Designing a minibinder against ADP-ribose pyrophosphatase

The target was ADP-ribose pyrophosphatase from Pseudomonadota.

Target sequence: MKCGFVHWNNPIPVVAAIVEHDGDIALIQNVGWPDNWFGLVTGFLESGEMPAEAVLREVEEEIGLQATLQSYVGMYEFYRSNQLIIAYHVTVESHEVNLDRHEIADQKWVPITEVQPWSAGTGKALRDWLKTKGIDRDLEEFGTTNT

Starting binder sequence: NRELIENFFRKSLEALRRFIRELREAAADGGDGADAFAADDDDDDDDDAGSAAYRIYRLMRKLMFKLWMFLDMLL

This is the structural model for those sequences.
Amino acid sequence: MKCGFVHWNNPIPVVAAIVEHDGDIALIQNVGWPDNWFGLVTGFLESGEMPAEAVLREVEEEIGLQATLQSYVGMYEFYRSNQLIIAYHVTVESHEVNLDRHEIADQKWVPITEVQPWSAGTGKALRDWLKTKGIDRDLEEFGTTNT
Amino acid sequence: NRELIENFFRKSLEALRRFIRELREAAADGGDGADAFAADDDDDDDDDAGSAAYRIYRLMRKLMFKLWMFLDMLL
């Protein structure tokens, strides 16, 4: 029955969270990333899970905070890895993270008045969300670090 | 890029080994009760969700996802 299995090459759905608390955005560094790489909380959409549920779960798993869904931001792509990125804005109750150190090496809070969106992956979601706050910033190369 | 990829794999393996060690230590630390895993289980909502094998599998899946993202960002 092996010949009954078909790879349809559909994009793999992933969720991304713009995590806000009191005007700051959480950026994280995954284990193994260079010291200057910080990006959004992301993860796979799981079987039987709605994207909004997945994004709240990933925030809790990775940074240990319960989040409230605020808005849908948009759909984007990780070009090379054939992934559909479904991005949301969420808020959390505090800055006191509890990182899952098996996946997350570091985390920082960056004020929305300073955060710099990036051109690769989820950076377009951040740029678009900032526009809804009246902040219009150009995309910069990922890895410039102190967004 | 070779050094960045090698570092990613090394750090990922370290994280996985640490996770497995922590699971073994948690099992041993529950030893005052006969089976700490069974003692705090409310009922059968998620039969396999708490098993050591399933938790290792989930971490491996997440690290693979982060590898794909890392390669996408690197290239």

All structures and effects on binding described here came from computational prediction, and none from a laboratory test.

The first candidate carried L59V, in the binder's third helix, and was computed to bind much more weakly than its parent, the starting design. L59 had rested against H102 in a target loop, whereas the mutant could not be placed reliably on the target. Valine is also hydrophobic, but it is shorter, branches closer to the backbone and suits helices less well, so it may have failed to fill the space beside the histidine. The parent was retained.

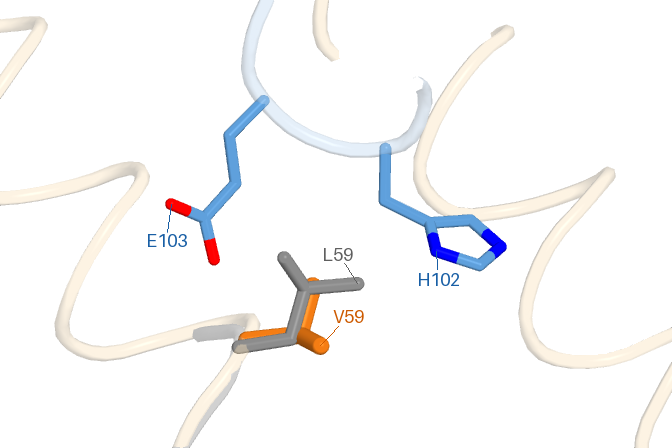
L59V beside target H102 and E103, with the old side chain in gray, the new one in orange and target residues in blue. In every panel, a dashed line is a polar contact in that particular model; a bond that most other predictions lack is treated as absent in the text.

Owing to L74E, near the end of the third helix, the predicted complex weakened sharply. L74 had lain against the target's W37, and with glutamate there the binding mode became uncertain. A tryptophan ring offers a broad nonpolar face that suits leucine, while a carboxylate would probably have to shed water there with little in return. The mutation was dropped.

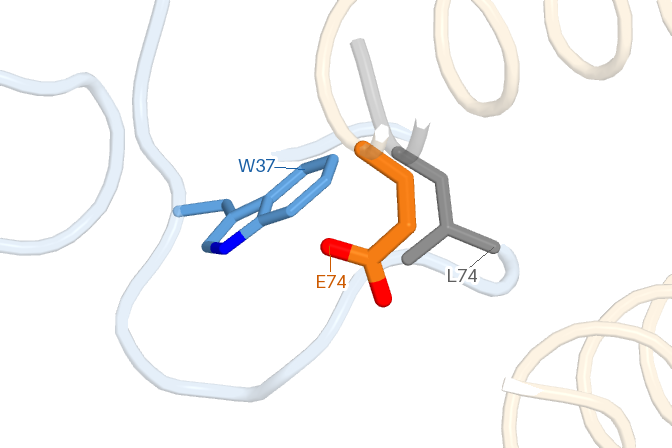
L74E and target W37.

For F70M, also in the third helix, predicted binding was higher. Methionine touched the same target residues as phenylalanine had, W33 and W37. Elsewhere, binder F8 traded its contact with target W33 for one with V31, and binder R61 reached target F44. A flexible methionine may have fitted against the tryptophans more easily than a rigid ring, allowing the binder to settle a little differently. This candidate became the parent.

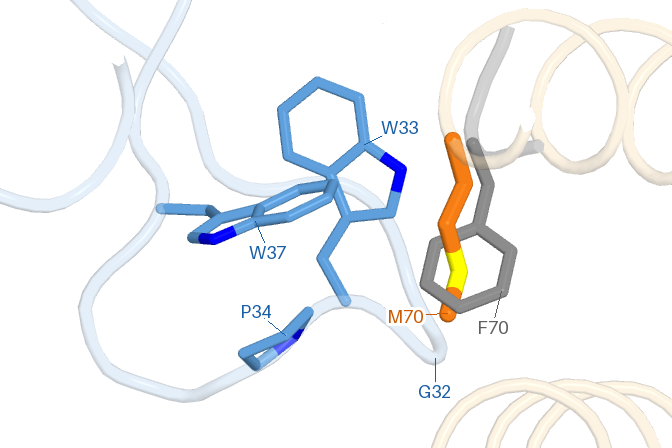
F70M with target G32, W33, P34 and W37.

The next candidate combined F8Y, K11Y and A15Y in the first helix with K66E in the third, and was computed to bind far more weakly. No trustworthy arrangement of the complex emerged. In the parent, F8 had touched target V31 and G32, K11 had touched G32, and A15 had touched H102. K66 had made a hydrogen bond to target N30 and salt bridges to E62 and E103. Reversing that charge would be expected to turn attraction into repulsion, but the tyrosines could also have crowded the target's loops, so no single mutation could be blamed. None was kept.

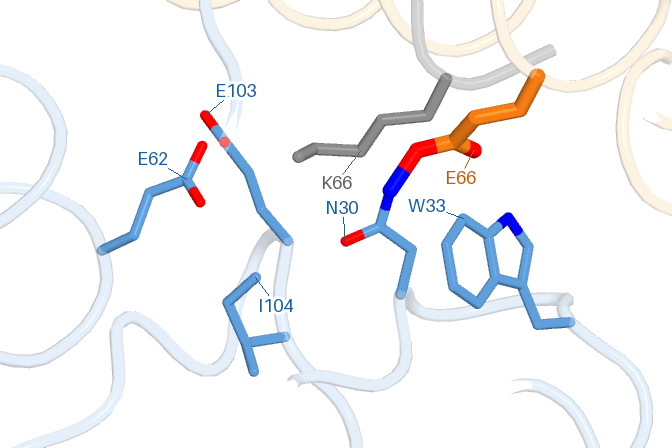
K66E among target N30, W33, E62, E103 and I104.

With E22T in the first helix, the modelled complex weakened greatly. E22 had formed a hydrogen bond to target H102, and the mutant's position on the target was left in doubt. Threonine can form hydrogen bonds too, but it is shorter and uncharged and probably could not reach the histidine in the same way. Glutamate stayed.

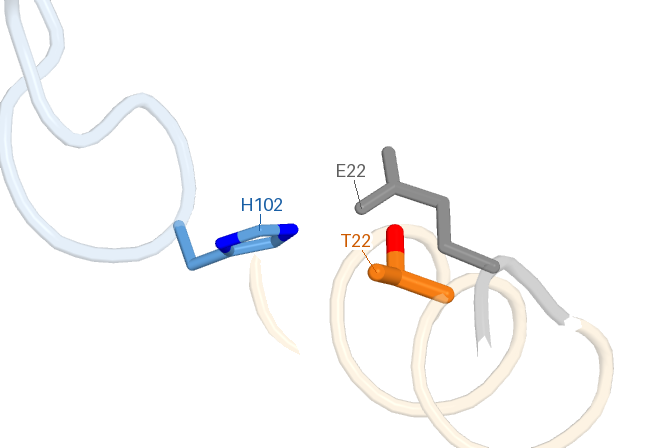
E22T near target H102, with the mutant laid onto the parent's pose.

For L63E, in the third helix, predicted binding was much lower. L63 had only grazed target H102, yet the mutant had no dependable binding mode. So slight a contact did not explain the loss. The leucine may have supported the binder's own fold, or the added negative charge may have been unwelcome near an acidic part of the target. The parent was unchanged.

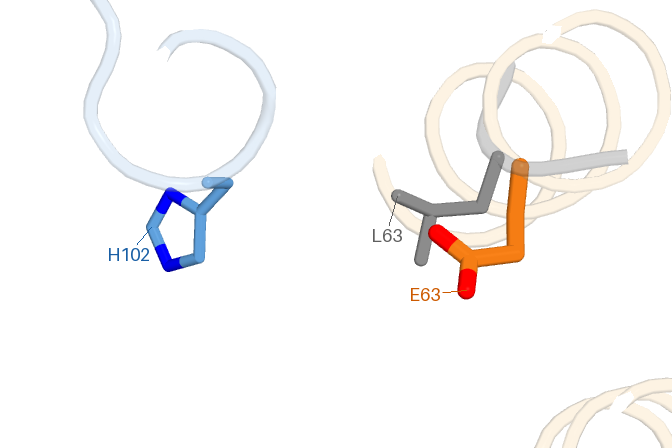
L63E and target H102.

Tighter binding was computed for A15S, in the first helix. Alanine had simply touched target H102, while serine preserved that contact and added a hydrogen bond to the histidine's backbone. Binder F8 also regained its contact with target W33. Serine adds only a hydroxyl group, so it plausibly supplied a polar partner for the loop without crowding it. This candidate became the parent, now carrying F70M and A15S.

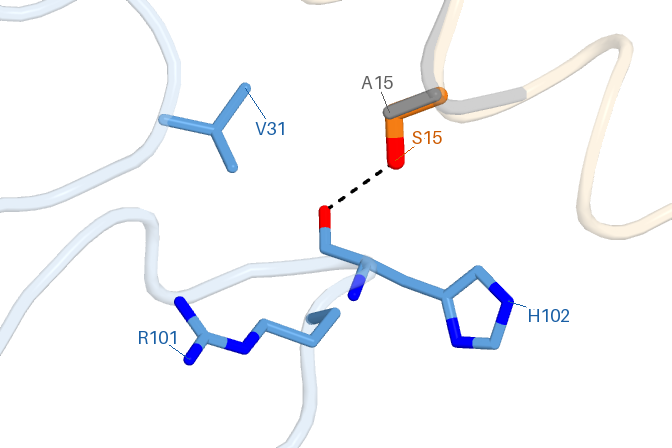
A15S with target V31, R101 and H102.

With F65L, in the third helix, the predicted complex stayed about as stable as before. F65 had covered V14, T42, G43, F44 and Q83 on the target's strands. Leucine held on to V14, G43 and F44 but lost T42 and Q83, while binder M73 picked up target F78. The patch apparently accepted a smaller hydrophobic side chain and did not require an aromatic ring. With no clear gain, the mutation was not carried forward at this step.

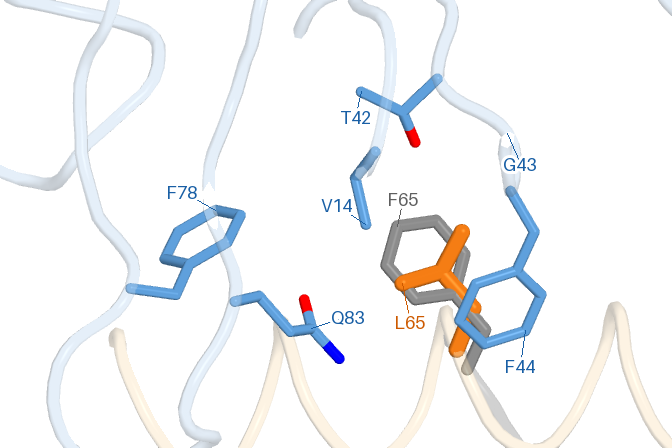
F65L over target V14, T42, G43, F44, F78 and Q83.

For R18D, in the first helix, predicted binding was roughly steady. R18 had formed a hydrogen bond to the backbone of target R101, whereas aspartate made no persistent contact. Binder W68 meanwhile shifted from target S81 to I12 and F44. Either the hydrogen bond contributed little, as is common where water competes for the same groups, or the shift compensated for its loss. The parent was retained.

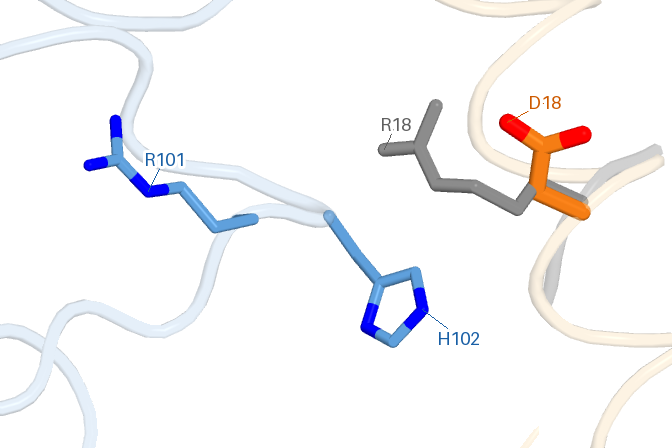
R18D near target R101 and H102.

Much weaker binding was computed for L59N, in the third helix. The leucine's contact with target H102 gave way to a complex that could not be modelled with confidence. Asparagine is close to leucine in shape but is polar and a poorer helix former. Together with the valine result, this suggested that both nonpolar character and adequate reach mattered here. The mutation was discarded.

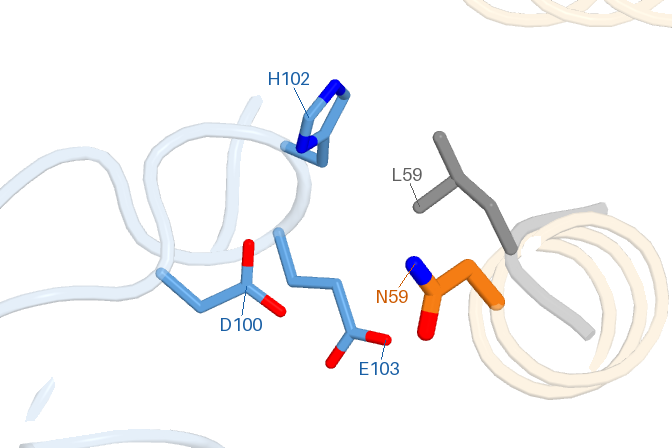
L59N with target D100, H102 and E103.

After K11R, in the first helix, the predicted complex held much as before. Arginine lay against target G32, just as lysine had. Both side chains are long and positively charged, and glycine offers no side chain with which to pair, so there was probably little to distinguish them. Lysine stayed.

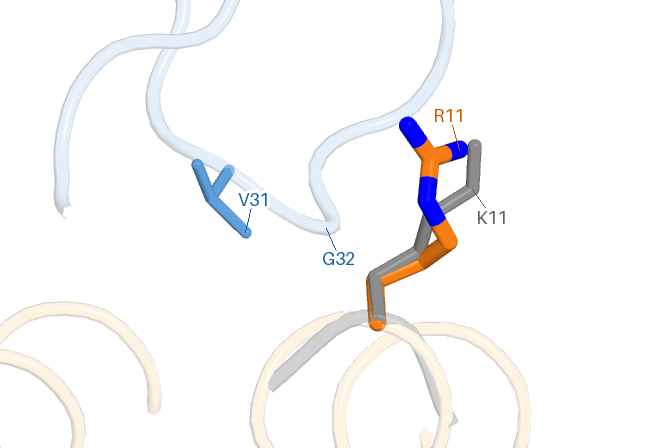
K11R beside target V31 and G32.

For L75K, at the binder's C-terminus, predicted binding was essentially level. L75 had leaned on target R80 and formed a hydrogen bond to it through its own backbone, while lysine only brushed that arginine. Binder M73 gained target F78, but binder F8 lost target W33 and binder W68 lost target S81. The terminal contact seemed dispensable, perhaps because a flexible chain end can move away from a like charge. The parent was kept.

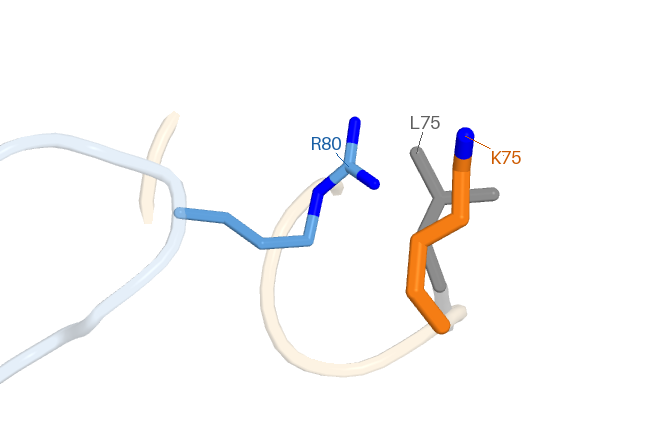
L75K and target R80.

The next candidate joined D40H, in a binder loop, to F65L, W68M and M69L in the third helix, and was computed to bind more tightly. Position 40 made no lasting target contact before or after. L65 covered target V14, T42, G43 and F44, giving up Q83, which M68 now touched in addition to the S81 contact inherited from tryptophan. L69 met target W33, T42 and F78, as methionine had, and binder M73 gained F78.

The smaller side chains at 65 and 68 may have let the helix sit more comfortably against the target. However, F65L alone had made little difference and the other mutations were not isolated, so the improvement belonged to the set. All four were carried into the new parent.

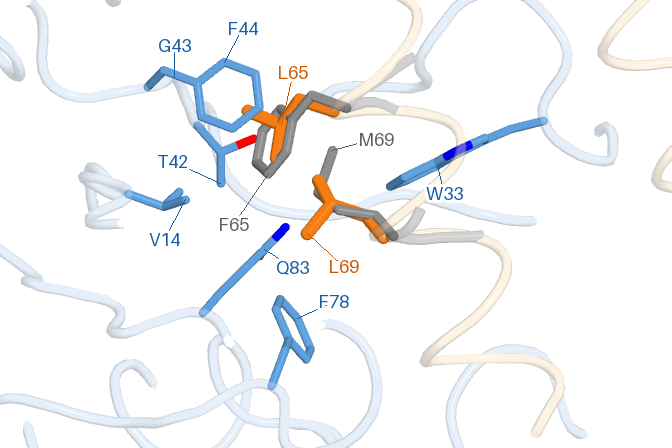
F65L and M69L with target V14, W33, T42, G43, F44, F78 and Q83.

Owing to N7S in the first helix together with R58K, M68V and L69V in the third, the predicted complex weakened considerably. S7 lost the asparagine's faint contact with target G32. K58 lost the arginine's salt bridges to target E46 and E61 while remaining near the positive charge of target R57. V68 touched Q83 but no longer S81, and V69 touched W33 but no longer T42 or F78. Each replacement was shorter than the original, so lost reach was a plausible common cause, although the individual shares could not be separated. The set was rejected.

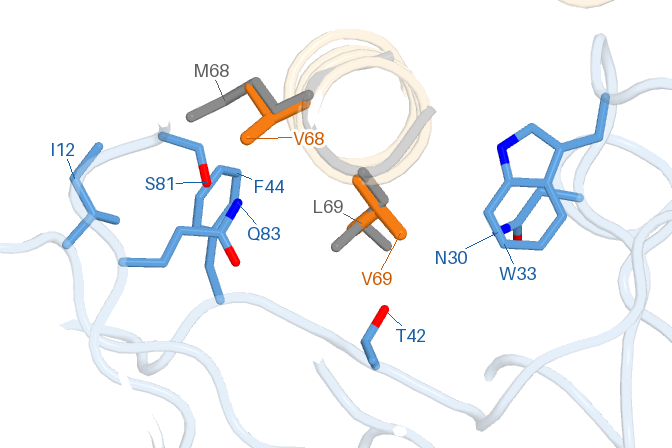
L69V and M68V with target I12, N30, W33, T42, F44, S81 and Q83.

For L59Y, in the third helix, predicted binding was far lower. Tyrosine touched target H102, as leucine had, and even added a hydrogen bond to its backbone. However, binder S15 no longer nestled against H102, binder F8 lost target V31, and binder M73 lost target F78. The large ring probably pushed the partners out of alignment, so that the new bond came at the expense of the wider fit. Leucine, having now outperformed smaller, polar and larger replacements, stayed.

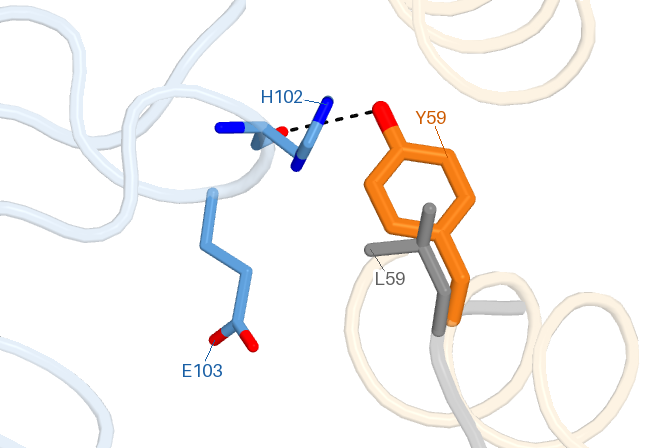
L59Y beside target H102 and E103.

Essentially unaltered binding was computed for F37A, in the binder's second helix. Neither side chain made sustained contact with the target, consistent with a position outside the interface. Binder L75 stopped leaning on target R80, again at no evident cost. The mutation was not adopted.

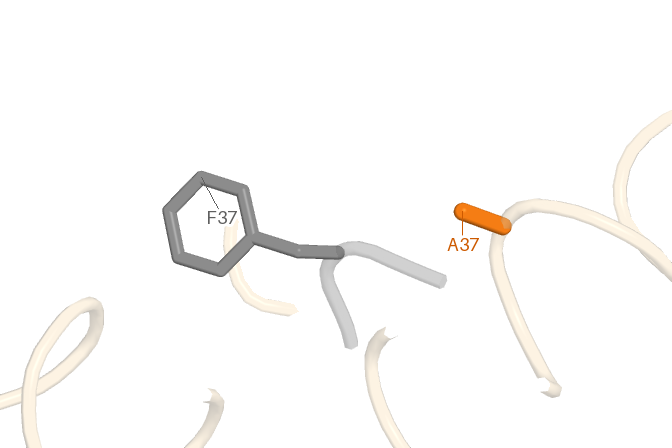
F37A with the parent laid onto the new pose and no target residue near enough to be drawn.

The best design overall was therefore the parent carrying A15S, D40H, F65L, W68M, M69L and F70M. It was predicted to bind far better than the starting design, and its interface was modelled with confidence.

Final binder sequence: NRELIENFFRKSLESLRRFIRELREAAADGGDGADAFAAHDDDDDDDDAGSAAYRIYRLMRKLMLKLMLMLDMLL

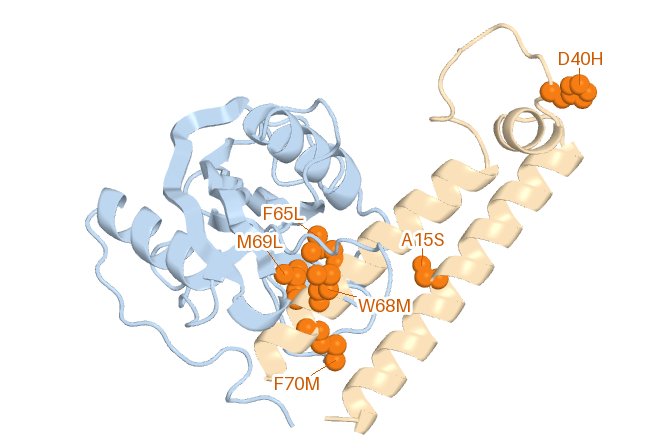
The whole final complex, with the target in pale blue, the binder in pale orange and the side chains that differ from the start as orange spheres.

The predictions favored a binder whose first and third helices closely surrounded target H102, with a small hydrogen-bonding serine at binder position 15, glutamate at 22 and leucine at 59. Shortening E22, making L63 acidic, or replacing L59 with valine, asparagine or tyrosine was strongly disfavored. Binder positions 11, 18, 37 and 75 tolerated the changes tried.

Along the third helix, the predictions favored medium-sized hydrophobic side chains: L65 over target V14 and T42 to F44, M68 by S81 and Q83, L69 against W33, T42 and F78, and M70 and L74 at the target's tryptophans. A negative charge at 74 was best avoided, as was, less certainly, valine at 68 and 69. The best design also kept binder R58, R61, K62 and K66 paired with the target's glutamates, D72 hydrogen bonded to target R80 and S81, and M73 against target W37, F78, A120 and F142. None of these was changed in isolation, so their value was inferred mainly from the modelled contacts, but both candidates that shortened or reversed one of those positive side chains were predicted to bind much more weakly.